# Nanobody variants against a proline-tRNA ligase domain

The target is the proline-tRNA ligase class II C-terminal domain-containing protein from the FCB group.

Target sequence: MKIQDNILKKALDYRDTHITKVNSYAEFKEVLENKGGFVLAHWDGTPETEAAIQEETKATIRCIPLDSKKEDGVCIYSGKPSTQRVLFAKAY

Starting nanobody, numbered sequentially: QVQLVESGGGLVQAGGSLRLSCAASGFTFSLYPIAWYRQAPGKEREWVAAINDNGGFTKYADSVKGRFTISRDNAKNTVYLQMNSLKPEDTAVYYCYVNADRNYWGQGTQVTVSA

Modelled complex:
């Protein structure tokens, strides 16, 4: 009982703290398929792009980090300008 | 080394059409979204259109929506901008852009739309 609880807790901690920063949709997909966990990536702020990413990868936006600094980049999916990264993860 | 080379610009009367091309080399073109930007004299460079890696998802600035169409041919490593119903305010240097390992810009192609 306690050993199974420890194994489950370790797996959840690994997933929850495993954040990978990516700059391309190719990396985004590779990380979600191979490593799992959370992906920090630029998003153009539109629901249409989030929906398209969800359809293709099953990942959705989980949060926008509260102390996120502005960082110029482009949406990893659309190529439209983006000033912030958000956290994505697959739903189980 | 990454290169983006725009072509197809020119002088056209208002209401006319132009098709811009951007030939890409030096990176795996099919893995990246591509965008068009433009810069009019005395103005900041502005985003115009973007297309995702496989061409199935496009976005446009409000000022060009319905008139411009972005497309790509991954077999030819080329992205296109079809510009219809051109207006004098579309006059600008048009740039192709990709964010790969860093930002890459083409040299630009001049589009001039006369009244």
């Amino acid at each position: 009982m306690k050993i199974q609880d420890n194994i489950l807790k370790k797996a959840l901690d690994y997933r929850d703290t495993h954040i990978t920063k990516v700059n391309s949709y190719a990396e985004f997909k590779e990380v979600l398929e191979n490593k799992g966990g959370f992906v920090l990536a630029h998003w153009d702020g539109t629901p249409e792009t989030e929906a398209a990413i969800q359809e293709e990868t099953k990942a959705t936006i989980r949060c926008i980090p509260l102390d996120s600094k502005k960082e110029d980049g482009v949406c990893i999916y659309s190529g439209k300008p983006s000033t912030q990264r958000v956290l994505f993860a697959k739903a189980y | 080394q990454v290169q983006l080379v725009e072509s197809g610009g020119g002088l056209v009367q208002a209401g006319g059409s132009l098709r811009l091309s951007c030939a890409a080399s030096g990176f795996t073109f099919s893995l990246y979204p591509i965008a068009w930007y433009r810069q009019a004299p005395g103005k900041e460079r502005e985003w115009v259109a973007a297309i995702n890696d496989n061409g199935g998802f496009t976005k446009y600035a409000d000022s060009v929506k319905g008139r411009f169409t972005i497309s790509r041919d991954n077999a030819k490593n080329t992205v296109y901008l079809q510009m219809n119903s051109l207006k004098p305010e579309d006059t600008a240097v048009y740039y192709c852009y990709v964010n790969a390992d860093r930002n890459y810009w083409g040299q630009g192609t001049q589009v001039t739309v006369s009244a």

All structures and binding outcomes here are computed predictions, and none has been measured.

## N52→D

Q: Categorise N52→D against the parent (the best design so far): is it predicted to be affinity-enhancing, affinity-reducing or affinity-neutral?

A: Strongly affinity-reducing, by prediction. The binder's N52, in CDR2, hydrogen-bonds to target Y77 and rests against it. With aspartate, no reliable binding pose emerges. Aspartate keeps the shape but trades a hydrogen-bond donor for a negative charge, which may be costly to bury here.

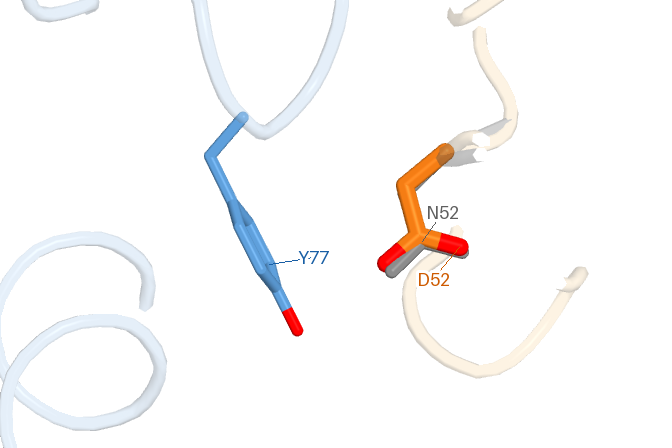
N52→D laid onto the parent's pose beside target Y77, with the old side chain gray, the new one orange and target residues blue. Here and below, any dashes link polar atoms that lie close in one sampled model; the discussion ignores those that don't recur across predictions.

## N52→Y

Q: What's the predicted binding verdict on N52→Y?

A: Unfavorable: much weaker binding. The asparagine's contact with target Y77 gives way to an uncertain pose. Tyrosine can hydrogen-bond too, but its rigid ring probably needs more room than this site offers.

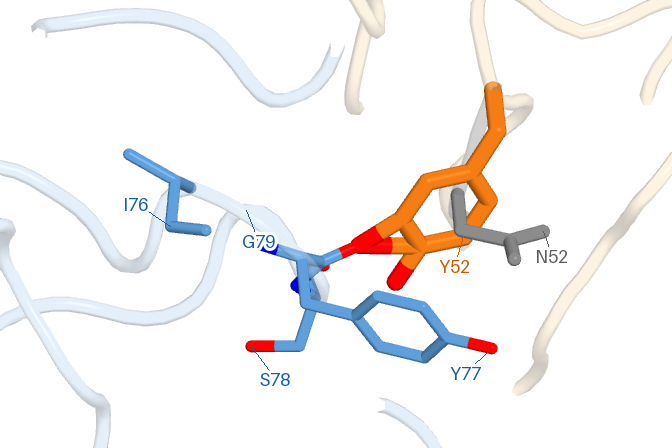
N52→Y with target I76, Y77, S78 and G79.

## A35→M

Q: What happens to predicted binding in the A35→M variant?

A: It likely falls sharply. The binder's A35, in CDR1, only grazes target G79, and the methionine variant has no dependable pose. A light contact need not mean spare room: the longer side chain may hold the two surfaces apart.

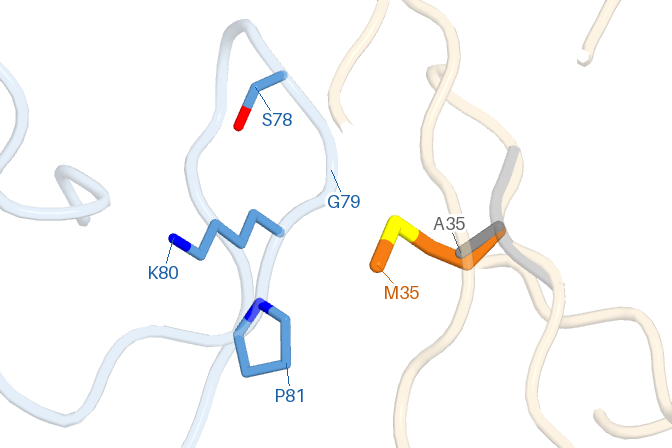
A35→M laid onto the parent's pose, near target S78, G79, K80 and P81.

## N52→K

Q: How would you categorise the predicted effect of N52→K?

A: Affinity-neutral, so the parent stays. Lysine loses the hydrogen bond to target Y77 but still lies against that ring, and it also reaches target Y25. Its flexible chain may supply enough packing to offset the loss while keeping its charge near solvent.

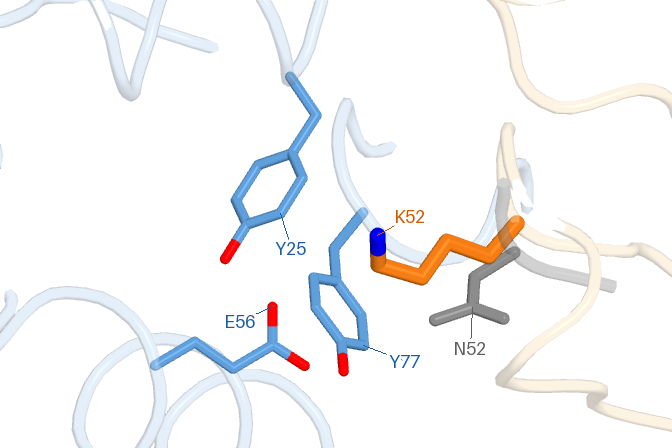
N52→K with target Y25, E56 and Y77.

## N52→L

Q: What's the computed verdict on N52→L?

A: Unfavorable: far weaker binding. Leucine is close to asparagine in size but cannot hydrogen-bond to target Y77, and no convincing pose is found. Since lysine manages without that bond, its loss is probably only part of the explanation. Leucine's branched, nonpolar tip may also fit poorly.

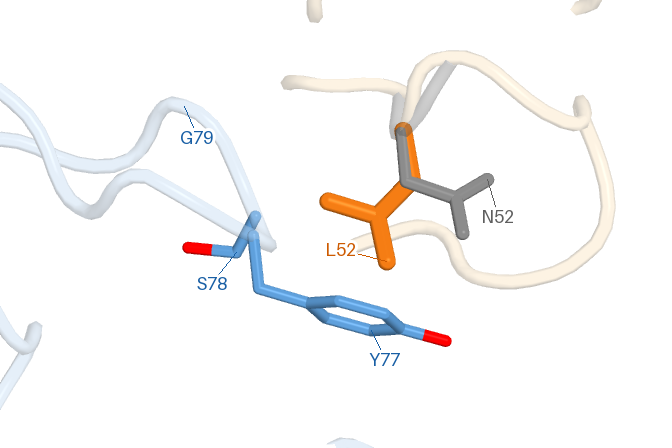
N52→L laid onto the parent's pose, near target Y77, S78 and G79.

## I51→F

Q: What is expected to happen to binding with I51→F?

A: It likely drops a long way. The binder's I51, in CDR2, just brushes target S78, and with phenylalanine the pose is unresolved. So faint a contact explains little. This position usually faces into the nanobody's core, where a ring could distort the loop.

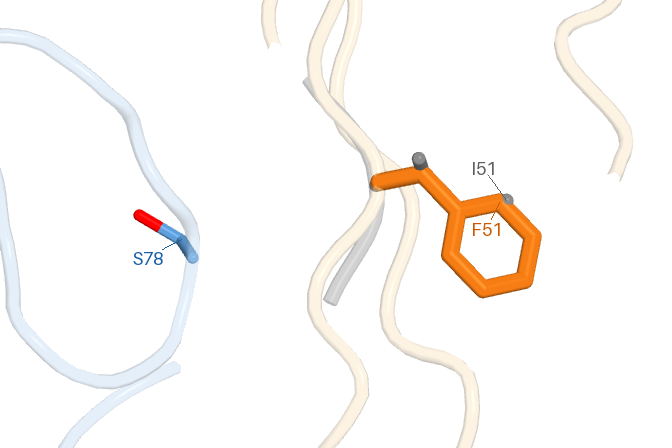
I51→F laid onto the parent's pose beside target S78.

## F57→Y

Q: Is F57→Y predicted to enhance affinity, reduce it or leave it alone?

A: It is predicted to reduce it. The binder's F57, in CDR2, nestles among target E48, T49 and A52 on a helix and Y77 and S78 on a loop. The tyrosine variant cannot be placed with confidence. The ring seems to fit so closely that an added hydroxyl lacks either room or a polar partner.

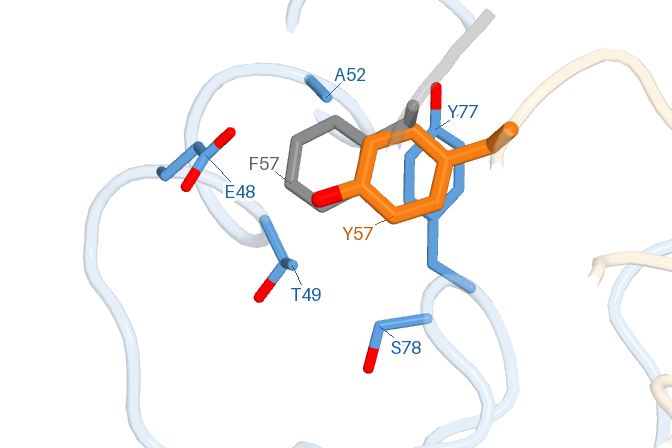
F57→Y with target E48, T49, A52, Y77 and S78.

## K59→A

Q: What's the modelled binding verdict on K59→A?

A: Indifferent: no real change, and the parent is kept. The binder's K59, in CDR2, hydrogen-bonds to target T46 and leans on both T46 and K80. Alanine keeps only the K80 contact, and binder F57 loses touch with target A52. In this pose the lysine's bond appears to be worth little, as is common for exposed hydrogen bonds.

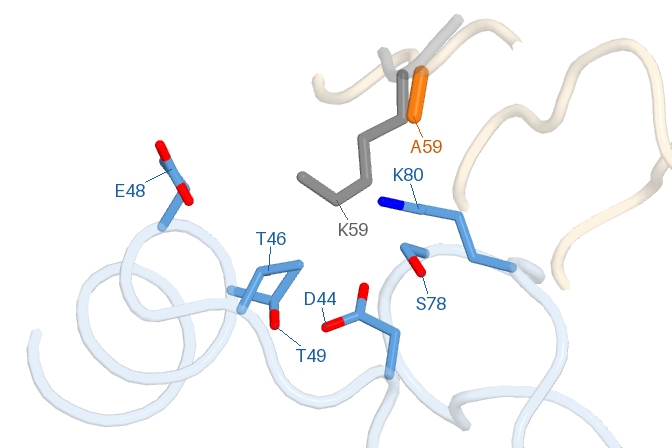
K59→A with target D44, T46, E48, T49, S78 and K80.

## A50→V

Q: Where does predicted binding go in the A50→V variant?

A: Probably steeply down. The binder's A50, in CDR2, sits against target G79, and valine leaves no trustworthy pose. Glycine lets a partner come right up to the backbone, so even two extra carbons may be too many.

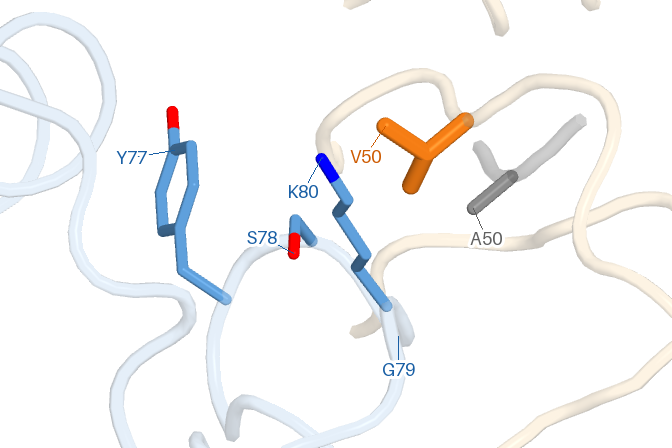
A50→V with target Y77, S78, G79 and K80.

## G56→R

Q: Categorise G56→R by its predicted effect on affinity.

A: Affinity-enhancing, and this variant becomes the parent. Neither glycine nor arginine at this CDR2 position holds a steady contact with the target, and binder K59 loses its packing against target K80. The contacts do not explain the gain. Altered loop shape or a long-range attraction to acidic target residues are only possibilities.

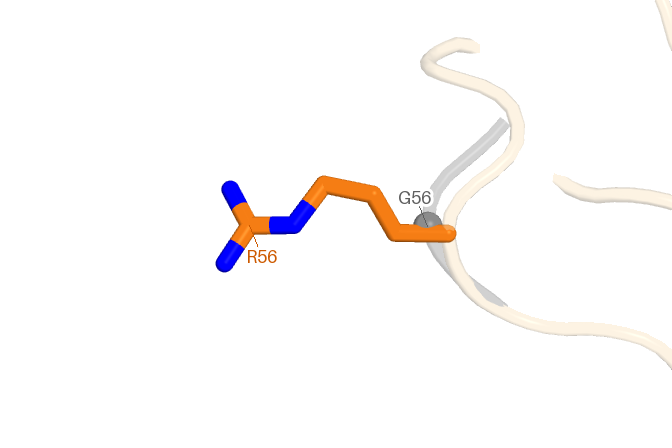
G56→R, with no target residue close enough to be drawn.

## D53→L

Q: What's the predicted verdict on D53→L, added to the G56→R parent?

A: Unfavorable: much weaker binding. The binder's D53, in CDR2, forms a salt bridge with target K29 in the starting design, though in this parent it only skims K29 and Y25. Leucine instead grazes target E56. Binder P33 also loses its contact with target S78, and binder K59 its hydrogen bond to target T46. These more distant losses suggest that the aspartate helps to position the binding loops.

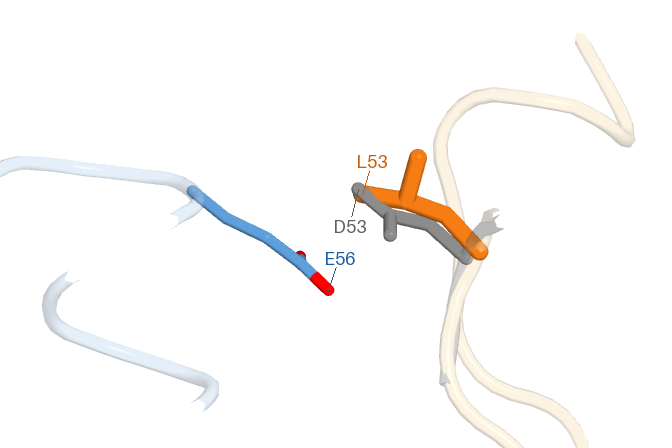
D53→L near target E56, with the old binder laid onto the new pose.

## P33→N

Q: What happens to computed binding in the P33→N variant?

A: It likely goes up, and the parent now carries P33→N/G56→R. The binder's P33, in CDR1, rests on target S78 and G79 but has no hydrogen-bond donor. Asparagine bonds to the backbone of target Y77, and the pose shifts.

Two binder framework residues gain hydrogen bonds to the target backbone, Y37 to G79 and W47 to S78. Binder A50 moves from target G79 to S78, while binder F57 lets go of S78. The gain plausibly comes from this whole resettling, which pairs the target's backbone with polar partners.

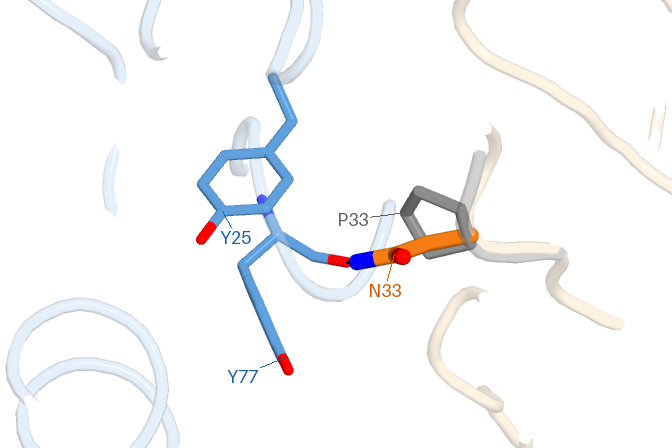
P33→N near target Y25 and Y77, with the old binder laid onto the new pose.

## Y97→L

Q: Into which predicted category does Y97→L fall?

A: Affinity-neutral, and the change is not carried forward. The binder's Y97, in CDR3, covers target V74 and G79. Leucine keeps G79 but loses V74, while binder Y37 gains packing against G79. A smaller hydrophobic side chain seems sufficient, perhaps because Y37 compensates.

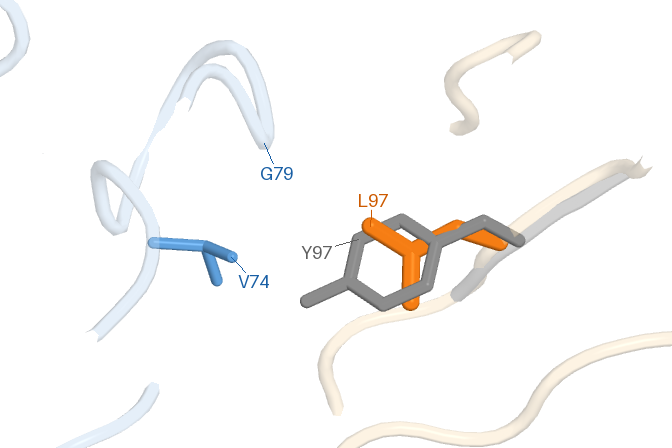
Y97→L with target V74 and G79.

## N33→Q

Q: What's the expected binding verdict on N33→Q?

A: Unfavorable: far weaker binding. The binder's N33 hydrogen-bonds to the backbone of target Y77. Glutamine merely presses against target Y25 and Y77, and the pose moves. The amide is the same, but one extra carbon probably carries it past its partner.

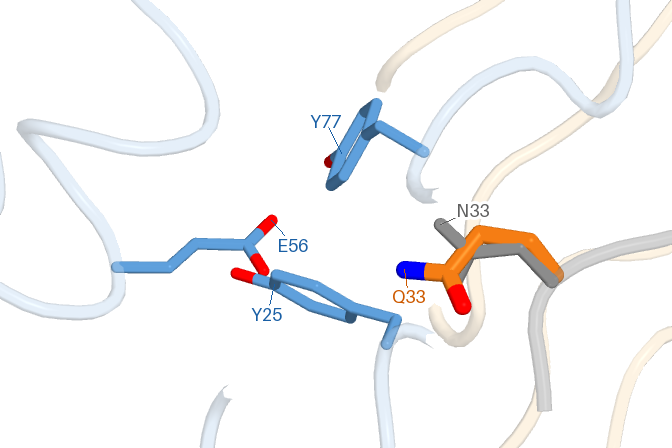
N33→Q with target Y25, E56 and Y77.

## F57→L

Q: What does F57→L do to predicted binding?

A: It likely lowers it greatly. The binder's F57 spans target E48, T49, A52 and Y77. Leucine retains only Y77, and the nanobody adopts a different pose. Taken with the tyrosine result, this suggests that the site needs phenylalanine's particular shape as well as its nonpolar character.

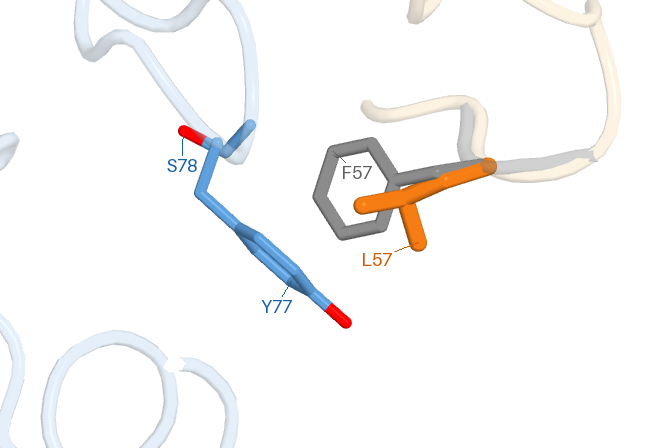
F57→L near target Y77 and S78, with the old binder laid onto the new pose.

## K59→T

Q: Categorise the modelled effect of K59→T.

A: Affinity-reducing, so the parent stands. In this parent, binder K59 forms a salt bridge with target E48 and lies along T46 and T49. Threonine only brushes target S78 and K80, and the pose slides. Binder Y37 and W47 lose their hydrogen bonds to the target backbone, and binder A50 leaves target S78.

The new contacts apparently do not make up for this: binder L31 meets target A26, binder Y32 meets target S24, and binder N33 bonds to the backbone of target C75. Alanine was tolerated here in an earlier parent that lacked the salt bridge, so lysine's value may depend on the pose. Threonine's branching could also contribute.

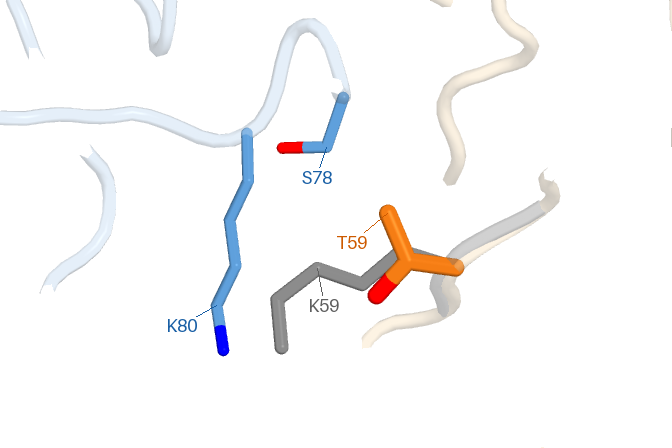
K59→T near target S78 and K80, with the old binder laid onto the new pose.

## The resulting design

The best design overall is P33→N/G56→R. It is predicted to bind far better than the starting nanobody, with moderate confidence in the modelled interface.

Final sequence: QVQLVESGGGLVQAGGSLRLSCAASGFTFSLYNIAWYRQAPGKEREWVAAINDNGRFTKYADSVKGRFTISRDNAKNTVYLQMNSLKPEDTAVYYCYVNADRNYWGQGTQVTVSA

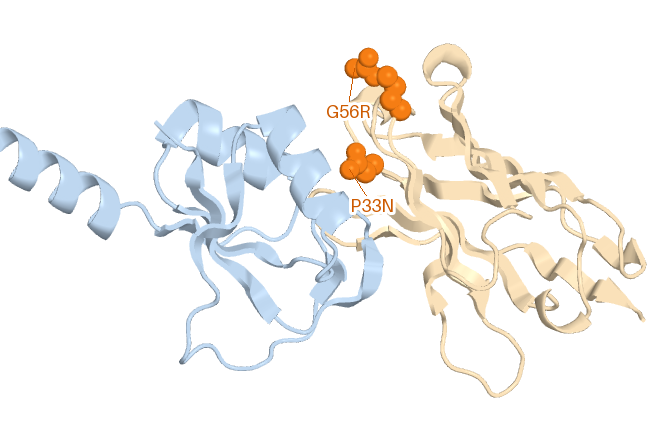
The final complex, with the target pale blue, the binder pale orange and the changed side chains at 33 and 56 as orange spheres.

## What this target wants from a binder

The predictions favor a close, polar fit to the target's stretch from Y77 to P81. Binder N33, Y37 and W47 hydrogen-bond to its backbone, and the two aromatics also cover target P81. Position 33 does best with asparagine's short amide.

Beside that stretch, the models favor phenylalanine at binder 57, between the target's helix and Y77, and lysine at 59, paired with target E48. Binder N52 hydrogen-bonds to target Y77 and E56, and lysine is the only tested substitute that holds level. Binder Y97 and N99 rest on target V74, although leucine also serves at 97. Arginine at binder 56 is favored for reasons the contacts leave unclear.

The predictions disfavor extra bulk at binder 35, 50 and 51, glutamine at 33, aspartate, tyrosine or leucine at 52, tyrosine or leucine at 57, and threonine at 59. They also favor aspartate over leucine at binder 53, even though it ends up near the like-charged target E56.